Biochemist: The target is a polyketide cyclase from Actinomycetes, with this sequence: MTGRVWSVEESLEIPAPPQVVYAALADVRRMAEWSPEVIWVWDRGDRFLGVNRKACWVWFATCRIVTADPGREFAFDNTTLGLPVARWGYRLTPTEQGTLVTEYWIDRRRHGGRRLLAELLGLVFTGTPAARRAAANRAGMRTTLRRLSADCQRAA

The starting design is a 91-residue minibinder: DDDDDDDEFDRLLRRARAIERRARRGDDDDDFVEDAAEAAQAEVLKEVLDLLRNGNFNPETAKKLIHAAQQIMVVVFFVLLRHERRRKRRR

The two are predicted to dock like this:
Amino acid sequence: MTGRVWSVEESLEIPAPPQVVYAALADVRRMAEWSPEVIWVWDRGDRFLGVNRKACWVWFATCRIVTADPGREFAFDNTTLGLPVARWGYRLTPTEQGTLVTEYWIDRRRHGGRRLLAELLGLVFTGTPAARRAAANRAGMRTTLRRLSADCQRAA
Amino acid sequence: DDDDDDDEFDRLLRRARAIERRARRGDDDDDFVEDAAEAAQAEVLKEVLDLLRNGNFNPETAKKLIHAAQQIMVVVFFVLLRHERRRKRRR
Repeated sequence: MTGRVWSVEESLEIPAPPQVVYAALADVRRMAEWSPEVIWVWDRGDRFLGVNRKACWVWFATCRIVTADPGREFAFDNTTLGLPVARWGYRLTPTEQGTLVTEYWIDRRRHGGRRLLAELLGLVFTGTPAARRAAANRAGMRTTLRRLSADCQRAA
Repeated sequence: DDDDDDDEFDRLLRRARAIERRARRGDDDDDFVEDAAEAAQAEVLKEVLDLLRNGNFNPETAKKLIHAAQQIMVVVFFVLLRHERRRKRRR
């Protein structure tokens, strides 16, 4: 099998209704409150520009919303210079105690036929090699879900 | 004659100054600001490809490129922040 990980999912049950969780996620500016890498988001409606930092690295993530299904799923695609990079998304499932939130990341750099270029850009802009991206994302996704949960509980 | 690496990094810095000057004049709209972020990343890509084509992609030139790239990224980020503050103040 390959050593490359092309997708990651992390889940957390959040004690808040799906509508409350969805409203928080759909306000993309709030990613800066939960994500360990996003420091600011410029919201353009159906698309947004993420400003990201890791150590001394700063880069921009151009994103387009691809799923906005209230209370069920919110997802967006990241591109760099038109090249596919990633899909990020959140599936929401009602539970007796609240909402099971599944955050997912899909590496899309093998899509579009220019994988090696997209991987080189990722290394140059973020300092994180493609082989390390999935592990870094898994840790960041756990942090995001915990912070989102804390935030949704305060709002309740 | 001068090192081609220096000329390429000077272009990145000149682009950053041009973006900043246009923003200071108030000639920035949402499309200009978004295009500036993409253009900054495109200029960095162009420099990476030029270094690779010429066989000059080595640790020393990579450090210079990363430094120049971070300068233009930071300039564009401050242009975005200034633009957003101006938007919030409009009637």

How does it sit?

Structural biologist: Everything I say about structure and binding comes from computational predictions, not measurements. The binder's second and third helices lie against target strands bearing Trp40, Trp42, Trp57 and Phe60, and reach a helical patch that includes target Leu120, Leu121 and Phe125. At one edge, binder Asp31 and Glu34 form salt bridges with target Arg44.

Biochemist: What does Leu80 to Phe, in the third helix, do?

Structural biologist: This candidate is predicted to bind more weakly, so the start remains the running best. The ring keeps target Trp40 and Trp42 but trades Leu49 and Phe60 for Val51. Binder Phe77 also loses target Trp40 and Phe60, suggesting that the added bulk disturbs its neighbour.

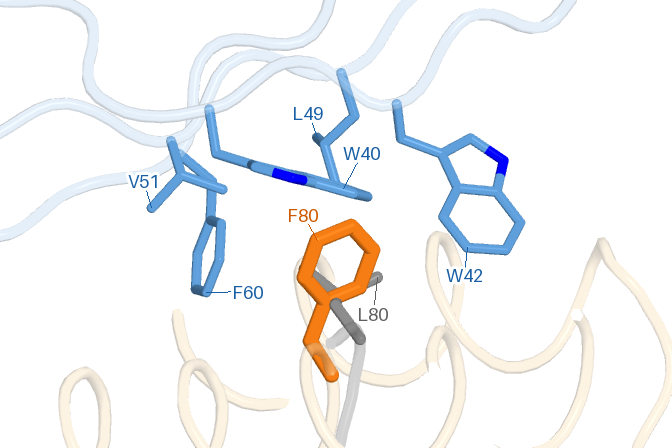
Leu80 to Phe, with the old side chain gray, the new one orange, and target residues including Trp40, Trp42 and Phe60 blue. Each close-up shows one of several predicted models, with close polar atoms joined by dashes; the description keeps to bonds found in a majority of the models.

Biochemist: And Leu45 to Ala, in the second helix?

Structural biologist: It is predicted to bind more tightly and becomes the running best. Alanine gives up target Leu81 but keeps Leu121, while binder Ala37, Val48 and Leu49 gain target Leu49, Leu121 and Leu117, respectively. A few other contacts go, but the smaller side chain may let the helix settle closer.

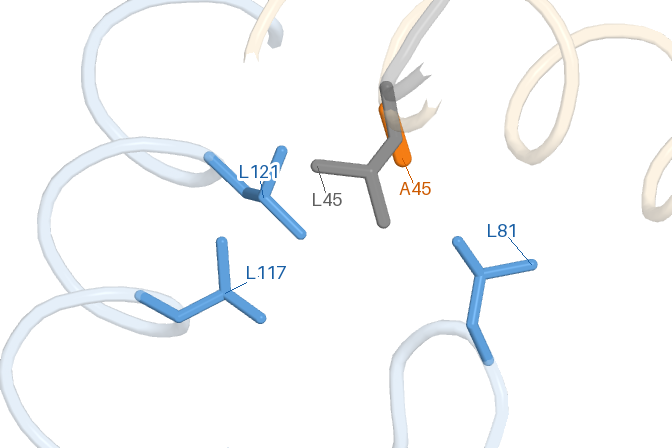
Leu45 to Ala beside target Leu81, Leu117 and Leu121.

Biochemist: What about Leu49 to Val with Leu80 to Val, one on each contacting helix?

Structural biologist: Predicted binding is about the same, and neither edit is kept. Binder Val49 still meets target Leu117, while position 80 switches from target Phe60 to Trp40, perhaps an even exchange of nonpolar contacts.

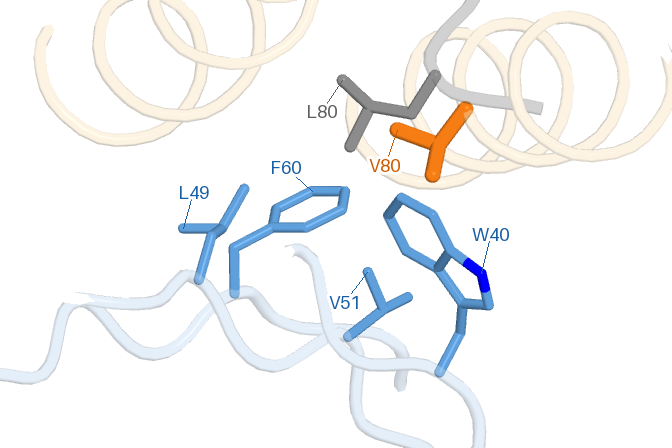
Leu80 to Val near target Trp40 and Phe60.

Biochemist: Suppose we change Asp30 to Glu, in the loop before the second helix, and Gln41 to Met, within that helix?

Structural biologist: The pair is predicted to bind more tightly, and both carry forward. Methionine gives up glutamine's hydrogen bond to the target Phe60 backbone, but nestles among target Phe60, Leu81 and Phe125, plausibly a good home for a flexible nonpolar chain. Position 30 loses its backbone hydrogen bond to target Arg44 and only grazes it. Neither edit can be credited alone.

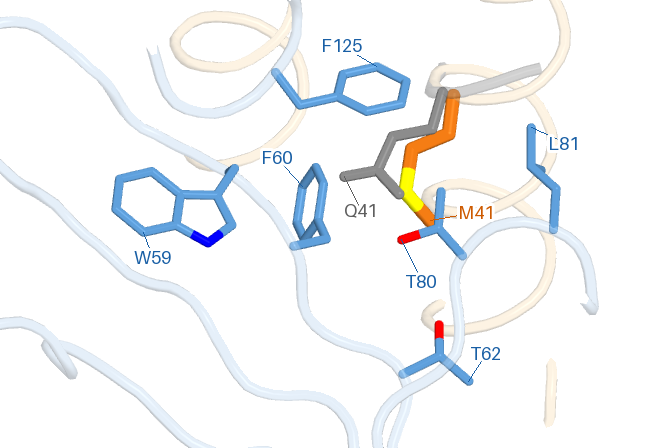
Gln41 to Met among target Phe60, Leu81 and Phe125.

Biochemist: How about Val44 to Phe in the second helix and Val76 to Tyr in the third?

Structural biologist: That candidate is predicted to bind far more weakly and is dropped. The valines rest against target Phe125 and Phe60, respectively. Larger rings may not fit there, though no reliable bound arrangement emerges to show it.

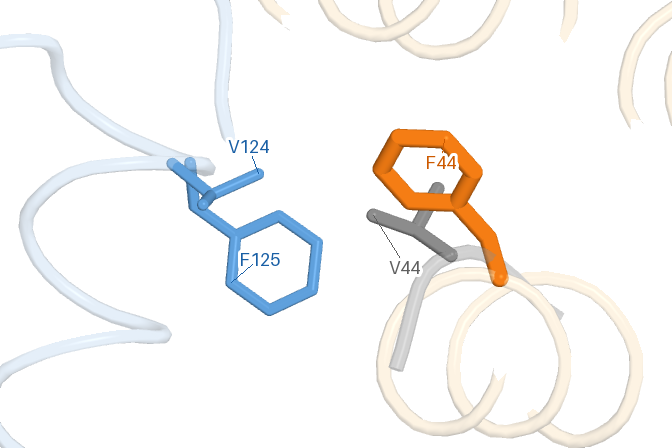
Val44 to Phe, laid onto the earlier design's pose, beside target Val124 and Phe125.

Biochemist: What happens with Met73 to Gln, in the third helix?

Structural biologist: Much weaker binding is predicted, so methionine stays. Glutamine still touches target Phe60 and Phe125, adds Trp59, and hydrogen-bonds to the backbones of Val58 and Phe125. My inference is that those bonds fail to repay the cost of stripping water from an amide among aromatic rings.

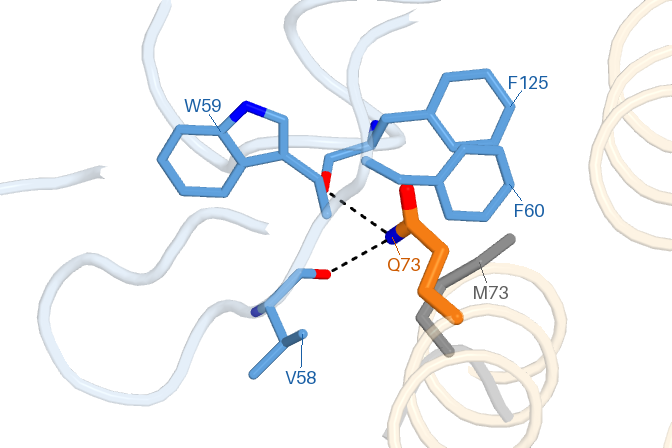
Met73 to Gln with target Val58, Trp59, Phe60 and Phe125.

Biochemist: And Arg15 to Ala in the first helix, with Val33 to Pro early in the second?

Structural biologist: Together they are predicted to bind more tightly, giving a new running best. Position 15 has no lasting target contact either way, and proline lies on target Trp42 as valine does. Binder Glu30 gains a backbone hydrogen bond to target Arg44, and binder Ile66 reaches target Leu123. Proline may steady the start of the helix, but its share is not isolated.

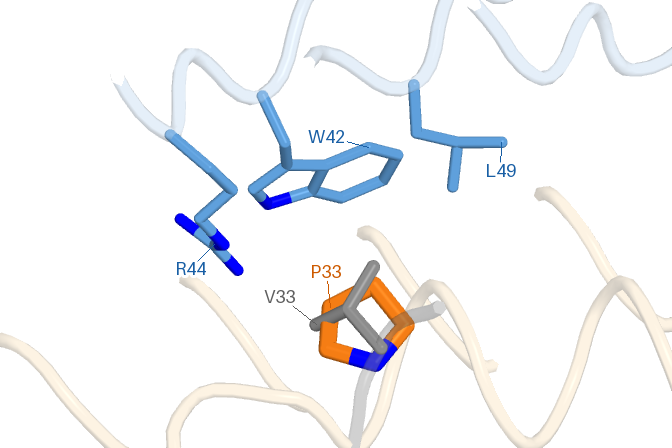
Val33 to Pro near target Trp42, Arg44 and Leu49.

Biochemist: What of Met41 to Leu, with Phe57 to Tyr in the loop after the second helix?

Structural biologist: This one is predicted to bind far more weakly, and both edits are discarded. In the running best, Met41 spans target Phe60, Leu81 and Phe125, and binder Phe57 touches target Leu120. Leucine's branching or tyrosine's hydroxyl might suit those surfaces poorly, but the candidate cannot be placed with confidence.

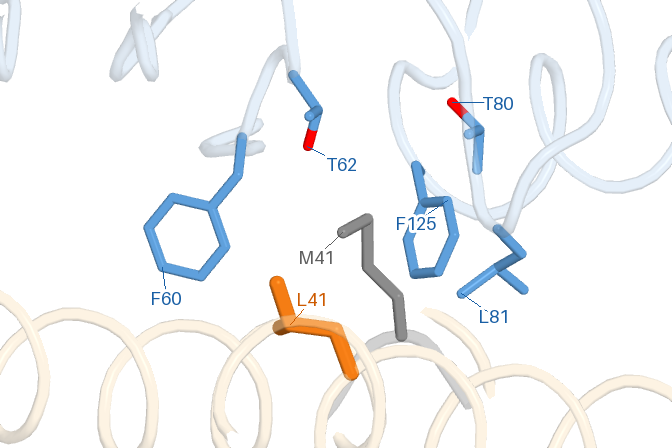
Met41 to Leu near target Phe60, Leu81 and Phe125.

Biochemist: How does Ala37 to Ser, in the second helix, fare?

Structural biologist: Predicted binding falls sharply, so alanine is retained. Its methyl group sits against target Leu49 and Phe60. The serine version has no dependable pose; I suspect its hydroxyl would lack a partner in that snug, oily spot.

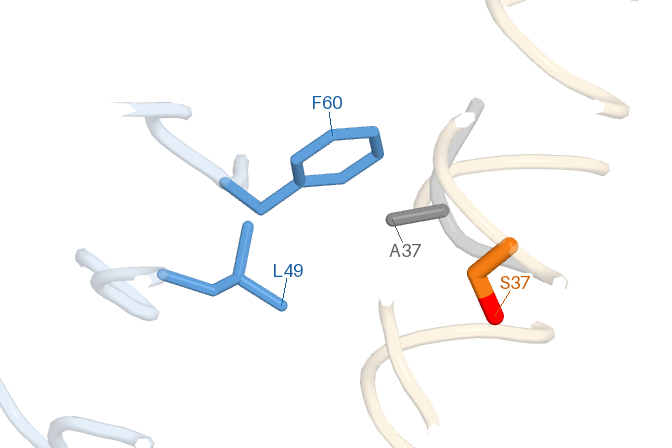
Ala37 to Ser beside target Leu49 and Phe60.

Biochemist: Take Ile66 to Thr with Met73 to Gln, both in the third helix.

Structural biologist: The candidate is predicted to bind more weakly and is set aside. Threonine keeps target Trp57 and Val124 but loses Leu123. Glutamine makes its backbone hydrogen bonds again while losing target Phe60. Both reduce nonpolar contact, so either could contribute.

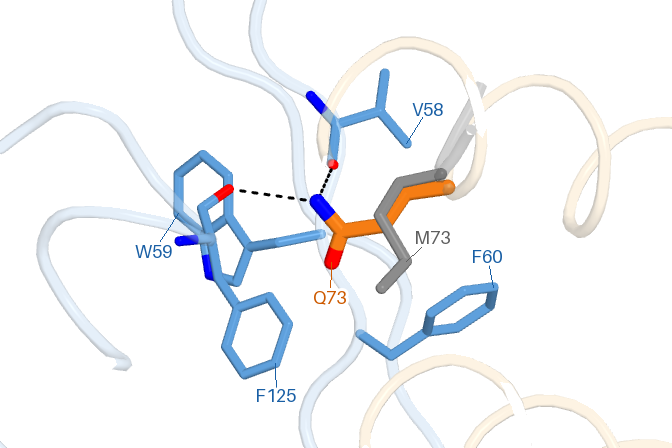
Met73 to Gln near target Val58, Phe60 and Phe125.

Biochemist: And Met73 to Gln with Leu80 to Ile?

Structural biologist: Far weaker binding is predicted, and the running best stands. Binder Met73 and Leu80 both lean on target Phe60, so changing both may undermine packing around that ring. The new pose is too uncertain to tell.

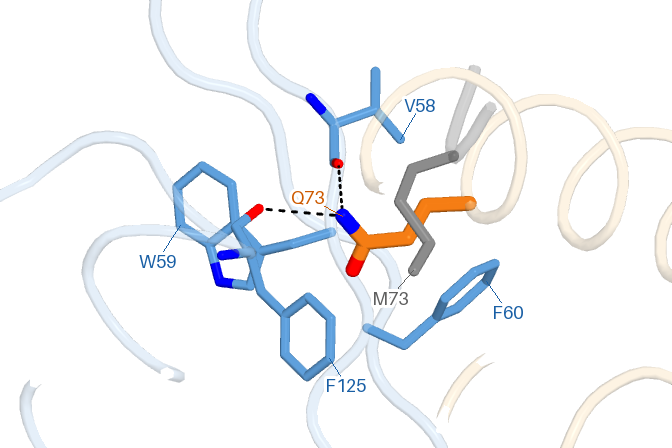
Met73 to Gln alongside target Trp59, Phe60 and Phe125.

Biochemist: What does Met73 to Gln do alone on the present running best?

Structural biologist: It is predicted to bind more weakly and is not adopted. The hydrogen bonds to the target Val58 and Phe125 backbones return, but binder positions 73 and 41 both lose target Phe60. Extra hydrogen bonds seem a poor substitute for methionine's nonpolar fit.

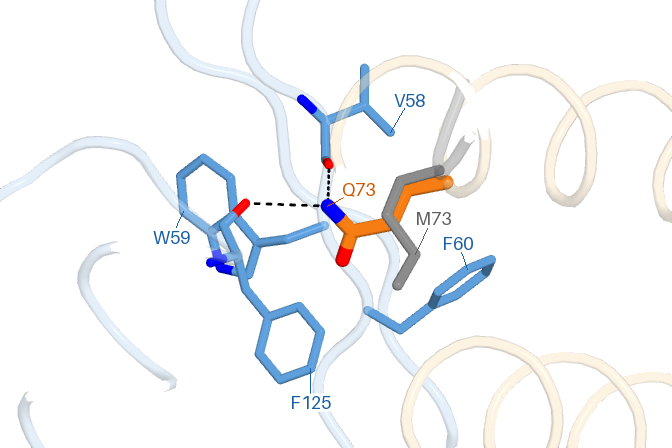
Met73 to Gln amid target Val58, Trp59, Phe60 and Phe125.

Biochemist: How about Ala62 to Phe with Ile66 to Thr, along the third helix?

Structural biologist: The candidate is predicted to bind about as tightly, so nothing carries forward. Alanine has no consistent target contact, whereas phenylalanine reaches target Leu120, Leu123 and Val124. Position 66 loses target Leu123, and binder Leu49 loses target Leu117. Gains and losses may cancel.

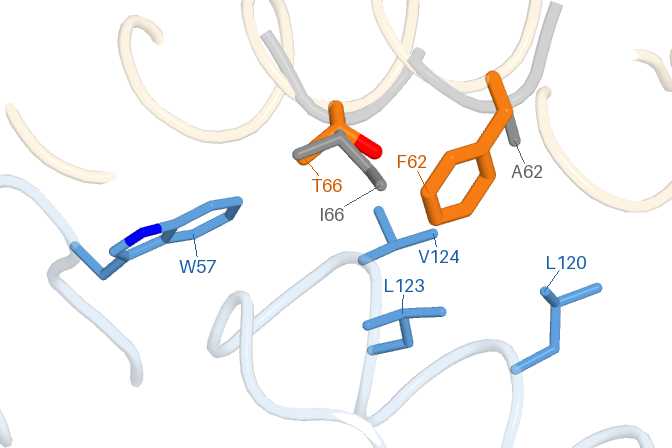
Ala62 to Phe and Ile66 to Thr with target Trp57, Leu120, Leu123 and Val124.

Biochemist: And Asp35 to Ile, in the second helix, with Met73 to Gln?

Structural biologist: Weaker binding is predicted, and neither is kept. Position 35 makes no steady contact with the target in either form. Gln73 again loses target Phe60, and the outcome resembles that of the glutamine edit alone.

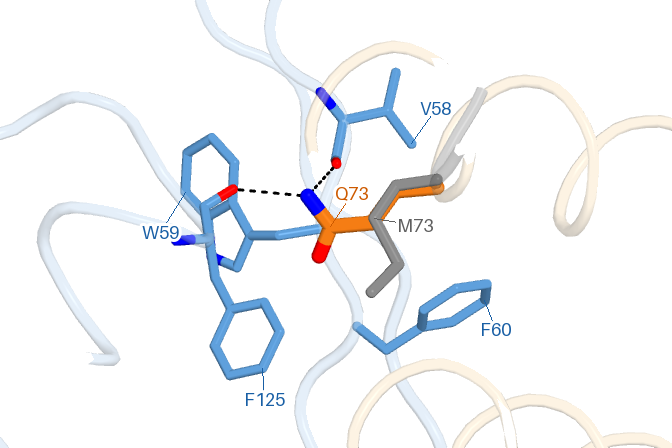
Met73 to Gln beside target Val58, Trp59 and Phe125.

Biochemist: What about Val48 to Glu and Leu52 to Tyr, late in the second helix?

Structural biologist: The pair is predicted to bind much more weakly and is rejected. Position 48 keeps target Leu120 but loses Leu121, while position 52 leaves target Leu120 and merely brushes Leu116. A charge against this leucine patch is probably costly, though tyrosine may share the blame.

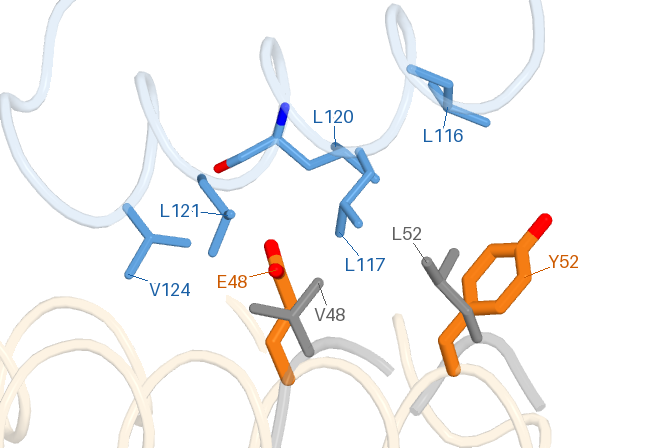
Val48 to Glu and Leu52 to Tyr near target Leu116, Leu120 and Leu121.

Biochemist: Suppose we change Asp31 to Tyr, in the loop, and Glu84 to Val, in the third helix?

Structural biologist: Predicted binding is far weaker, so both acids stay. Tyrosine forfeits salt bridges with target Arg44 and Arg47, and valine replaces a hydrogen bond to target Trp42 with simple packing. New contacts elsewhere apparently cannot compensate, though I cannot say which loss matters more.

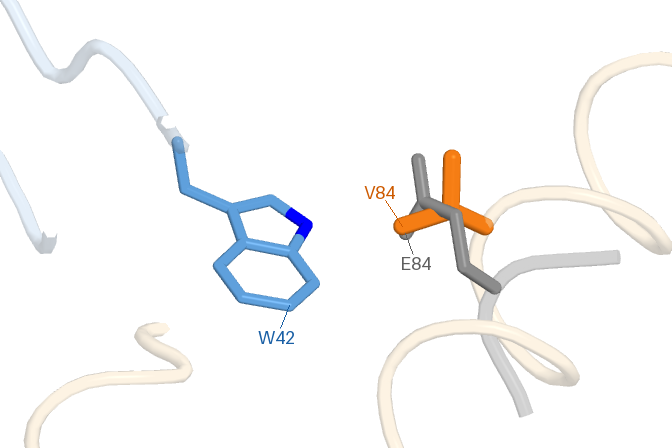
Glu84 to Val beside target Trp42.

Biochemist: And Glu30 to Pro with Leu52 to Phe?

Structural biologist: Predicted binding is essentially unchanged, and the running best stays. Proline preserves the backbone hydrogen bond to target Arg44 and also rests against it, while phenylalanine takes over leucine's contact with target Leu120. Each seems to do its predecessor's job.

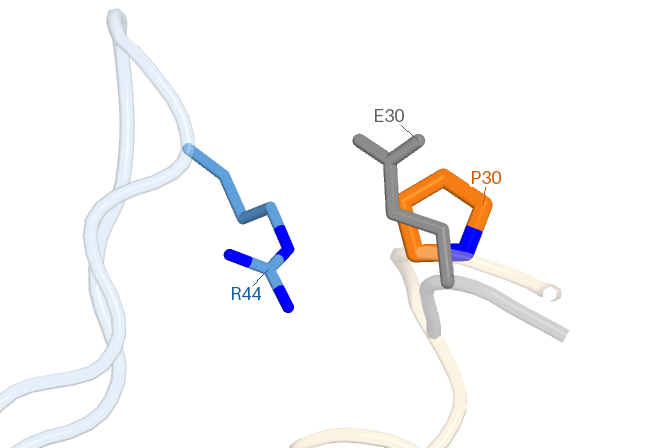
Glu30 to Pro beside target Arg44.

Biochemist: What about Ala37 to Leu and Glu38 to Met, neighbours in the second helix?

Structural biologist: That candidate is predicted to bind far more weakly and is dropped. In the running best, Glu38 only skims target Leu81, while Ala37 is tucked against target Leu49 and Phe60. Leucine may overfill that space, but without a trustworthy pose the cause stays open.

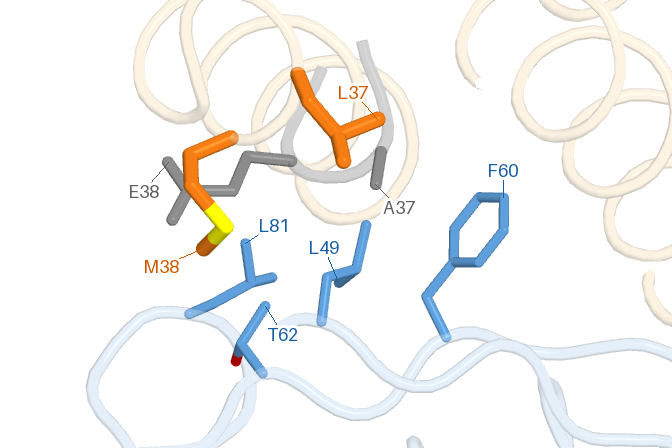
Ala37 to Leu and Glu38 to Met near target Leu49, Phe60, Thr62 and Leu81.

Biochemist: Which design is best overall?

Structural biologist: The one carrying Arg15 to Ala, Asp30 to Glu, Val33 to Pro, Gln41 to Met and Leu45 to Ala: DDDDDDDEFDRLLRAARAIERRARRGDDDEDFPEDAAEAAMAEVAKEVLDLLRNGNFNPETAKKLIHAAQQIMVVVFFVLLRHERRRKRRR

It is predicted to bind far more tightly than the start, with a confidently modelled interface.

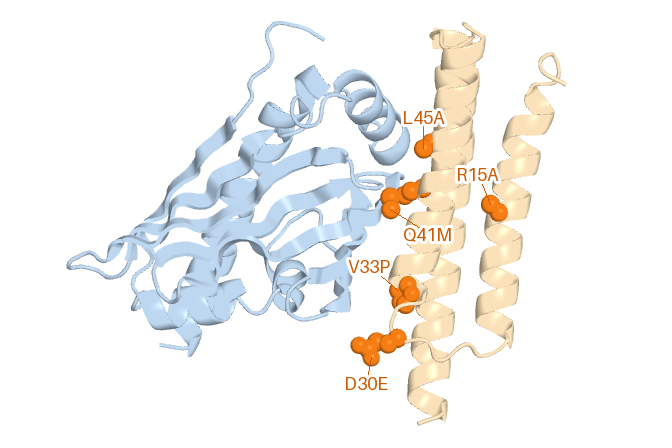
The whole final complex, with the target pale blue, the binder pale orange and side chains that differ from the start as orange spheres.

Biochemist: So what does this target want from a binder?

Structural biologist: The predictions favor a closely fitted nonpolar face. Around target Phe60 and Phe125, that means flexible methionines at binder positions 41 and 73, alanine at 37, and modest aliphatic side chains at 44, 76 and 80. Binder Phe77 and Leu81 cover target Trp40. A small residue at binder position 45 and nonpolar ones at 48, 49, 52 and 66 suit the target's leucine-rich helical patch. At the rim, they favor acids at binder positions 31 and 84, facing the target's arginines and Trp42.

They disfavor polar replacements at binder positions 37 and 73, even when, as at 73, hydrogen bonds are gained, and a bulky ring at 80. Less certainly, because those edits come in pairs, they argue against rings at 44 and 76, a charge at 48, and removing the rim acids.